Designing a nanobody against a transposase InsH N-terminal domain-containing protein

The target is a transposase InsH N-terminal domain-containing protein from the PVC group: MKRPISMALGKRKPKHDELFIATANLVTGPGHPFYTKLNEVLAEAGFDDFVERLCAEYYKEGGRPGIPPGVYFRMLFIGYFEGLDSQRGIAWRCADSLALRTFMGIALTEDTPVHASMTIIRQRLPESVFDKVFVFVLSLLQDQGLLRGKAVAIDATKTAATAAKK

The starting nanobody, numbered sequentially along its chain rather than by an antibody scheme: EVQLVESGGGLVQAGGSLRLSCAASGRTSDTYFMGWFRQAPGKERTFVARIFVDAPLTYYADSVKGRFTISRDNAKNTVYLQMNSLKPEDTAIYYCAANVGVISRDDWDYWGQGTQVTVSS

Modelled complex:
């Protein structure tokens, strides 16, 4: 037996935000499959420990801690894989995305790094650090079957210069 | 230029163990990977294992996973291949190699002379 059921016209109304929303109650999507897998692979390889050791000699004791190297390089890889050509563009992309915040390990209540902070780190680190980090990650992705063959031929120096360009 | 000198090859019975060494010298500051390849009689040279020189990031061929361990001495650019549970099919000339760039599968930059490993049944 069929009853005539009609769908009412949805009317757009102004909505008032709740004063407080627990982060566990936020509606999130399934995440980004590539960045989710990339983080799993990076964690298994000890990526954050590696980049922290590699970068340690270029920092001084004391003062306010800067962006962790693992977060900074994740932002550079977002720029690399998404074809973003400026640090401002990368910073805007990361700030606007729940999935990328998860990838970077940045809570919703925290600010994401701004382009000026990325510039400071780029100027602190020598080109050889960028080359080593990119070779590490691209080799790891190749071993996991996550890259096409063209990525194997990428010049590490050219890749680091492109990723660091403002 | 990078020079690679292998040592530690020899004759061993099946189920036995052997440790290969590879000492790197010369202009080693640009090296990203060191690794081992092997060539059985009448066959093509095949990948065995590699290690990133600045971190314990390792990768193994499926045929040697769980039996072989690659490691690096932090004192100098020396890489080891610990070979356990050796089988007759592991018999080959083992070559040390080094790479100064992003790796393609078979396009490594520097090669050693090789050391013979023979596993008797």
């Amino acid at each position: 037996m069929k009853r005539p059921i009609s769908m009412a016209l949805g009317k757009r109304k102004p909505k008032h935000d709740e004063l407080f929303i627990a982060t566990a109650n936020l509606v999130t999507g399934p995440g980004h499959p590539f960045y989710t897998k990339l983080n799993e692979v990076l964690a298994e390889a000890g990526f954050d420990d590696f980049v922290e050791r590699l970068c340690a000699e270029y920092y001084k004791e004391g003062g306010r801690p800067g962006i962790p190297p693992g977060v900074y390089f994740r932002m550079l890889f977002i720029g690399y894989f998404e074809g973003l050509d400026s640090q401002r563009g990368i910073a805007w992309r990361c700030a606007d995305s729940l999935a990328l915040r998860t990838f970077m390990g940045i809570a919703l209540t925290e600010d994401t790094p701004v382009h000026a902070s990325m510039t400071i780190i780029r100027q602190r680190l020598p080109e050889s650090v960028f080359d080593k980090v990119f070779v590490f990650v691209l080799s790891l992705l190749q071993d996991q079957g996550l890259l096409r063959g063209k990525a194997v031929a990428i010049d590490a120096t050219k890749t680091a210069a492109t990723a660091a360009k403002k | 230029e990078v020079q690679l000198v292998e040592s530690g090859g020899g004759l061993v019975q099946a189920g036995g163990s052997l440790r290969l060494s590879c000492a790197a010298s010369g202009r080693t500051s640009d090296t990203y990977f060191m690794g081992w390849f092997r060539q059985a009689p009448g066959k093509e040279r095949t990948f065995v294992a590699r290690i990133f020189v600045d971190a314990p990031l390792t990768y193994y061929a499926d045929s040697v996973k769980g039996r072989f361990t690659i490691s690096r001495d932090n004192a100098k650019n020396t890489v080891y291949l610990q070979m356990n549970s050796l089988k007759p099919e592991d018999t080959a000339i083992y070559y040390c190699a080094a790479n100064v760039g992003v790796i393609s599968r078979d396009d490594w930059d520097y090669w050693g002379q090789g050391t013979q490993v023979t596993v008797s049944s």

All structures and binding changes here are computed, and none has been confirmed by measurement.

Q: Does Y32K/V102Y retain, exceed or fall short of the predicted binding of the reference, the best design so far and initially the starting nanobody?

A: It falls short. The candidate trades a CDR1 aromatic ring for a positive charge and adds a bulky ring to CDR3. Neither design can be placed reliably on the target, so contacts cannot explain the loss.

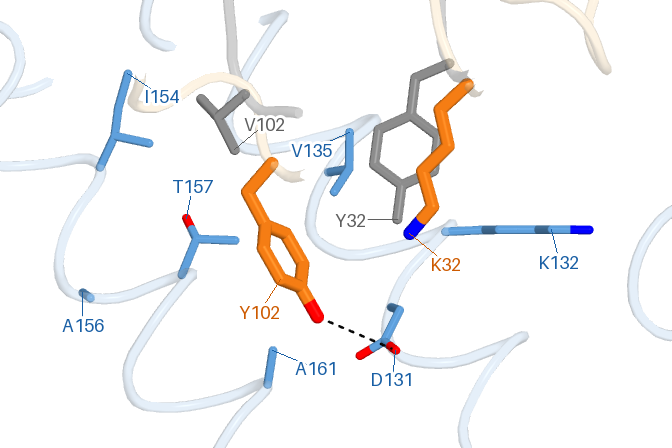
Y32K/V102Y near target D131, K132, V135 and I154, with old side chains in gray, new ones in orange and target residues in blue. Each close-up shows one of several predicted models, with close polar atoms joined by dashes; the text follows the consensus of the predictions, so the two can differ.

Q: Suppose Y59N/I103Y is introduced. What happens to predicted binding?

A: It probably weakens. CDR2 loses a ring to a small amide, while CDR3 gains one in place of a branched hydrocarbon. The binding geometry stays uncertain, and neither replacement can be singled out.

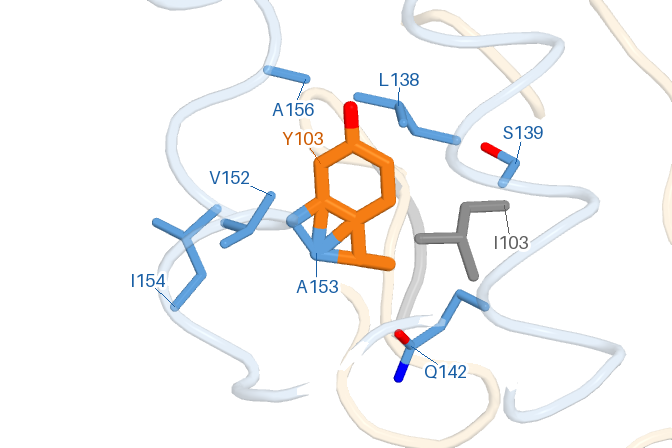
I103Y near target L138, S139, Q142 and I154, with the old binder laid onto the new pose.

Q: Is L57S predicted to be better, worse or the same as the reference?

A: Worse. Serine removes hydrophobic surface from CDR2. The leucine may be useful for covering a nonpolar part of the target, but without a dependable model of the complex that is a guess.

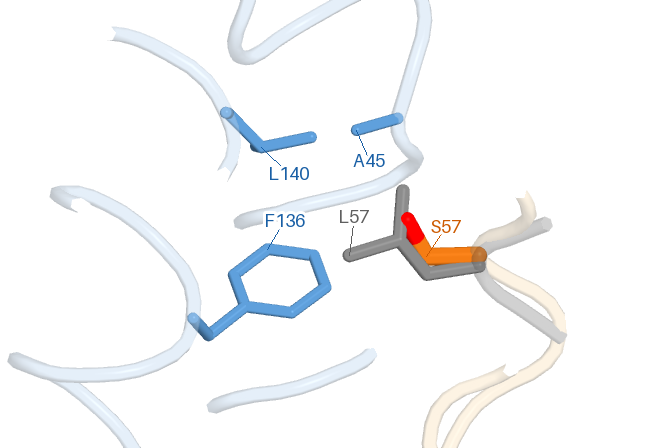
L57S near target A45, F136 and L140.

Q: I need a binder at least as good as the reference. Is F52L expected to clear that bar?

A: No, it falls short. Leucine keeps this CDR2 position hydrophobic but lacks the broad, flat ring. Shape may therefore matter here, although no trustworthy contacts are available to show it.

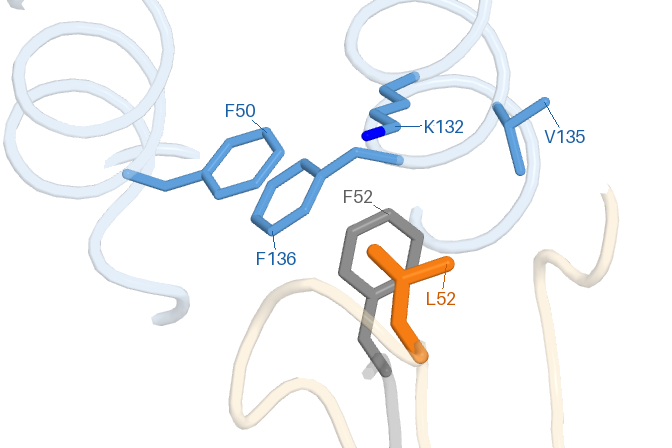
F52L near target F50, K132, V135 and F136.

Q: Does F52L/D54E do anything to predicted binding?

A: Yes, it weakens it. Lengthening the acidic side chain at CDR2 position 54 does not make up for F52L, which is already unfavorable alone. The nanobody's placement is still unresolved, as is the glutamate's own effect.

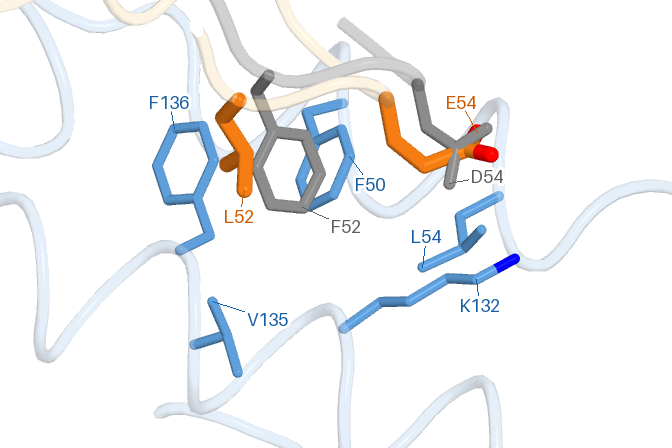
F52L/D54E near target F50, L54, K132, V135 and F136.

Q: Does Y32W/S104T retain, exceed or fall short of the reference's predicted binding?

A: It falls short. Both replacements add bulk, with a larger ring in CDR1 and an extra methyl group in CDR3. The model again offers no reliable contacts to account for the result.

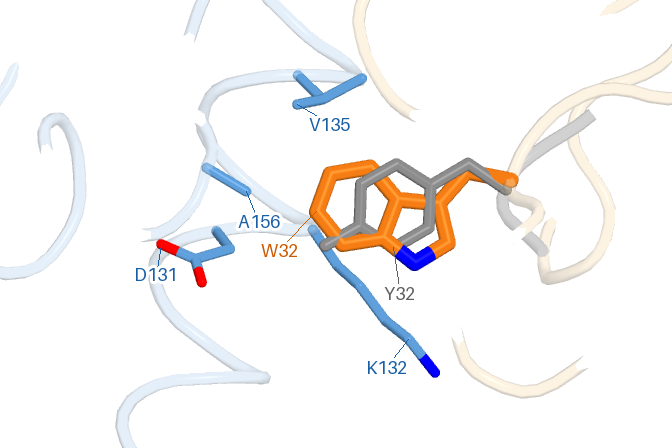
Y32W near target D131, K132, V135 and A156.

Q: Suppose F52Y/I103L is introduced. What happens to predicted binding?

A: It likely improves, and the nanobody now has a well-defined position on the target. In CDR2, Y52 rests against target F50 and F136 and forms a hydrogen bond with the backbone of target K132. In CDR3, L103 only grazes target Q142 and I154.

Tyrosine plausibly suits this spot because it keeps a ring for the hydrophobic patch and adds a hydroxyl that can fix its orientation. The replacements arrive together, however, so neither can take the credit alone. Both are carried forward in the new reference.

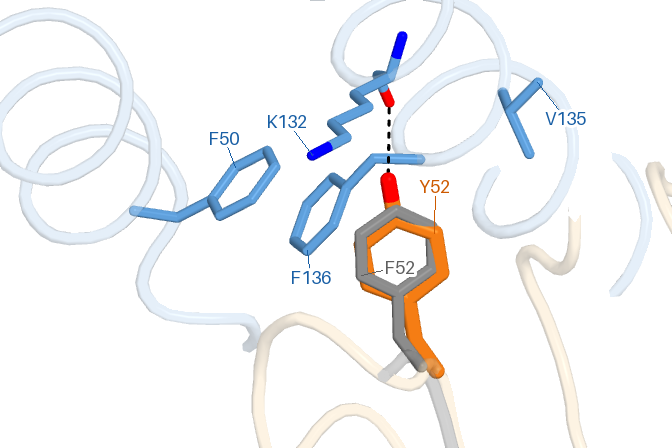
F52Y near target F50, K132, V135 and F136.

Q: Is Y32H/D54Y predicted to be better, worse or the same as the reference?

A: Much better. In CDR1, Y32 lies against target D131, K132 and V135, and the smaller H32 keeps the contacts with K132 and V135. In CDR2, D54 forms a salt bridge with target K132, whereas Y54 simply leans on that lysine. The binder's Y52 also loses contact with target F50.

These losses do not explain so large a gain. One possibility is that a ring covers the lysine's long hydrocarbon stem more profitably than an exposed acid pairs with its tip. The share of each replacement is unknown, and both join the reference.

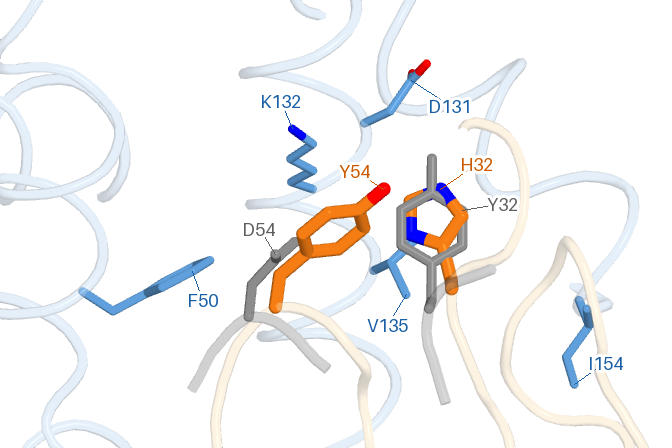
Y32H/D54Y near target F50, D131, K132 and V135.

Q: I need a binder at least as good as the reference. Is R50S expected to clear that bar?

A: Yes, it roughly matches it. The binder's R50, in CDR2, forms a salt bridge with target D143, while the short serine makes no lasting contact. Elsewhere, binder L57 gains contact with target L140, binder V102 meets target L138, and binder L103 forms a backbone hydrogen bond with target S139.

These gains may offset the lost bridge, or the bridge may be worth little. With no clear improvement, the reference keeps R50.

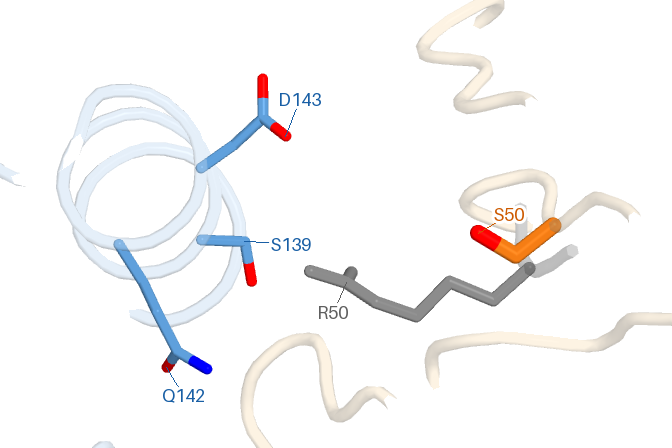
R50S near target S139, Q142 and D143.

Q: Does V102S do anything to predicted binding?

A: Yes, it strengthens it. V102 in CDR3 sits against target I154, whereas serine only brushes I154 and D155. The gain belongs to this single replacement, though the lighter contact does not explain it. A small polar side chain may be more comfortable near the acidic D155, or may let the loop settle more easily. S102 enters the reference.

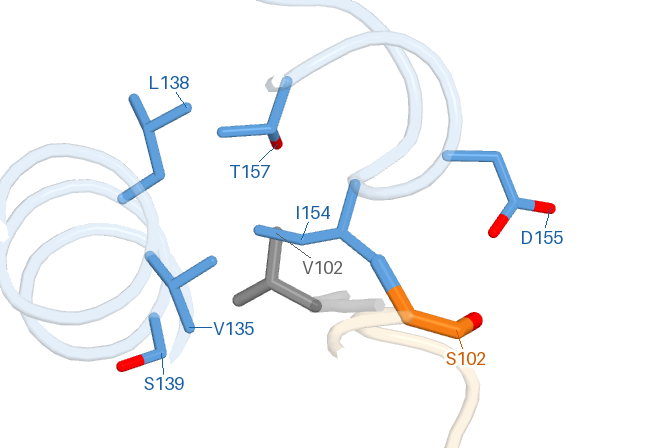
V102S near target V135, L138, I154 and D155.

Q: Does Y52F/G101D retain, exceed or fall short of the reference's predicted binding?

A: It falls short. F52 still meets target V135 and F136 and adds target F50, but loses the hydrogen bond to the target's K132 backbone. In CDR3, G101 lightly touches target V135 and I154, while D101 grazes only V135. Binder L103 also loses target Q142.

The missing hydroxyl could be responsible, as could a charge placed beside hydrophobic residues. This candidate cannot separate the two.

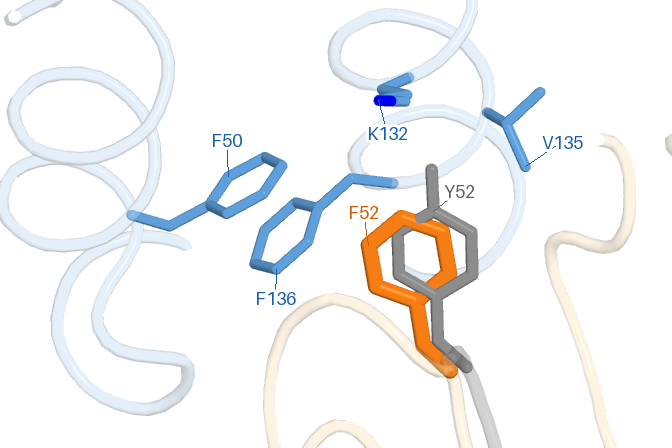
Y52F near target F50, K132, V135 and F136.

Q: Suppose Y54E/S102V is introduced. What happens to predicted binding?

A: It probably weakens. Y54 rests on target K132; E54 keeps that contact and adds a salt bridge to it, contact with target F50 and a backbone hydrogen bond with target R53. V102 lies against target V135 and L138, replacing serine's faint contacts with I154 and D155. Meanwhile, binder H32 loses target K132 and binder L103 loses target L138.

Restoring valine undoes a favorable replacement, so the glutamate cannot be blamed on this evidence. Its new polar contacts are nonetheless insufficient to keep the candidate level with the reference.

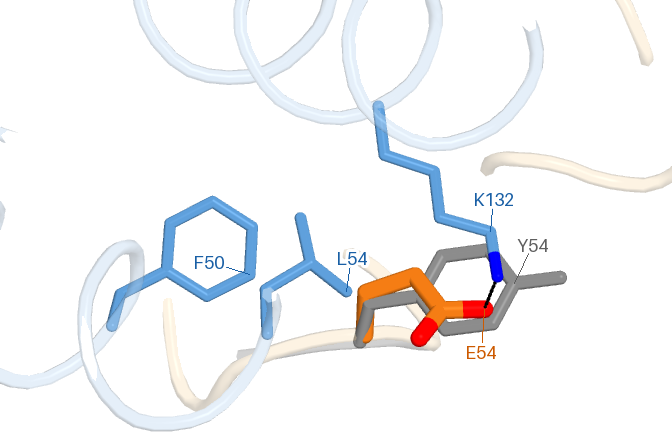
Y54E near target F50, L54 and K132.

Q: Is Y59G/G101E predicted to be better, worse or the same as the reference?

A: Worse. Y59 in CDR2 lies against target D143, and glycine leaves no steady contact. E101 gives up glycine's light touch on target V135 and I154, and binder L103 again loses target Q142.

That last loss accompanies both acids tried at position 101, suggesting that they disturb CDR3. Removing the Y59 ring may also contribute.

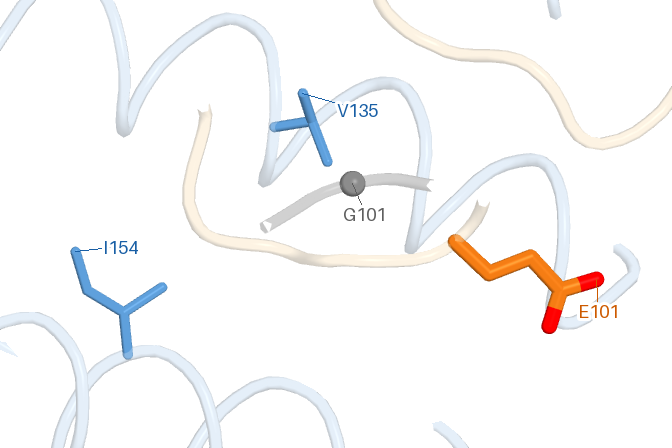
G101E near target V135 and I154.

Q: I need a binder at least as good as the reference. Is F33W/Y52F expected to clear that bar?

A: No, it falls far short. In CDR1, W33 meets the same target residues as F33, namely V135 and S139. F52 touches target F50, K132, V135 and F136 but lacks tyrosine's hydrogen bond. The salt bridge from binder R50 to target D143 disappears, as does the contact from binder A55 to target F136.

The bulkier tryptophan may push neighboring residues off the target helix. That is an inference, since neither replacement is tested alone.

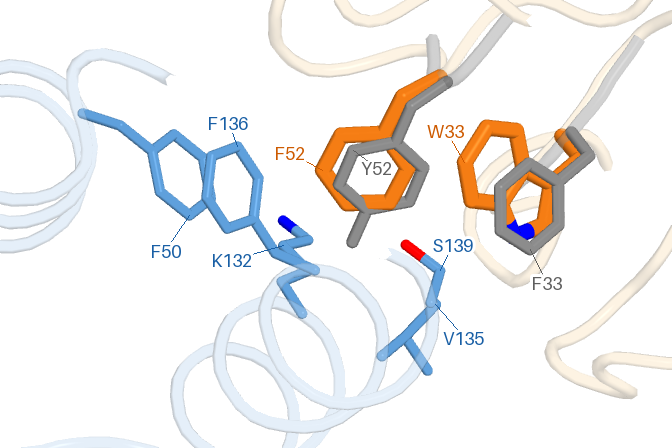
F33W/Y52F near target F50, K132, V135, F136 and S139.

Q: Does Y54Q do anything to predicted binding?

A: Yes, it weakens it. Like tyrosine, glutamine lies against target K132, and it adds contact with target F50 and a backbone hydrogen bond with target R53. Binder L103 also picks up target V152.

The added contacts do not account for a loss. Since this replacement stands alone, it does support tyrosine at position 54, perhaps because a rigid ring covers the lysine better than a flexible polar chain. The reference is unchanged.

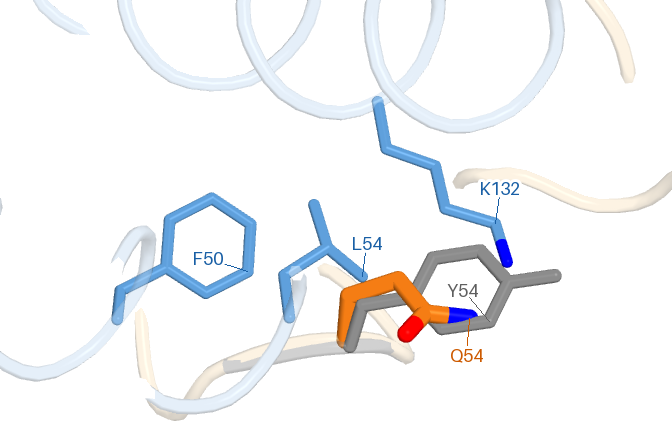
Y54Q near target F50, L54 and K132.

The best design overall carries Y32H/F52Y/D54Y/V102S/I103L. It is predicted to bind far better than the starting nanobody, with a confidently modelled interface: EVQLVESGGGLVQAGGSLRLSCAASGRTSDTHFMGWFRQAPGKERTFVARIYVYAPLTYYADSVKGRFTISRDNAKNTVYLQMNSLKPEDTAIYYCAANVGSLSRDDWDYWGQGTQVTVSS

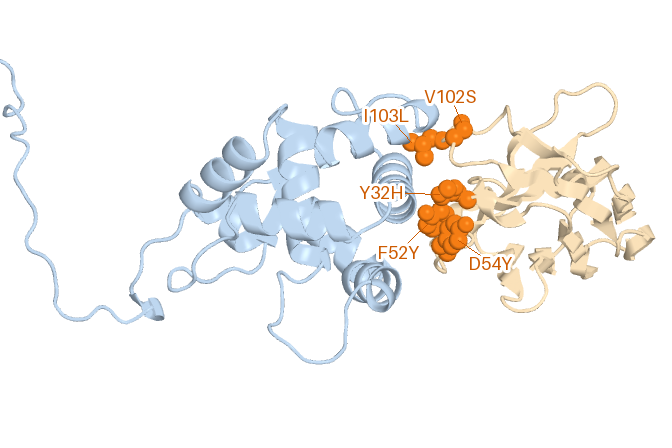
The final complex, with the target in pale blue, the binder in pale orange and side chains that differ from the start as orange spheres.

Q: What does this target want from a binder?

A: The predictions favor rings and hydrophobic side chains along the target helix from K132 to D143. Binder Y52 covers target V135 and F136 and hydrogen bonds to the K132 backbone, while binder H32 and Y54 flank that lysine. Binder F33 meets target V135 and S139, A55 meets target F50 and F136, and L57 meets target F136 and L140. Binder L103 spans target L138, S139, Q142 and I154.

Target D143 pairs with binder R50 and R105 and is covered by binder Y59, although R50 appears replaceable. In CDR3, the predictions favor a small polar serine at 102 and are consistent with keeping glycine at 101.

The clearest replacements to avoid are leucine at 52, glutamine at 54, serine at 57 and valine at 102. Tryptophan at 33, acids at 101 and loss of the ring at 59 look unfavorable too, but are seen only in combinations. An extra salt bridge or hydrogen bond is no guarantee of better predicted binding.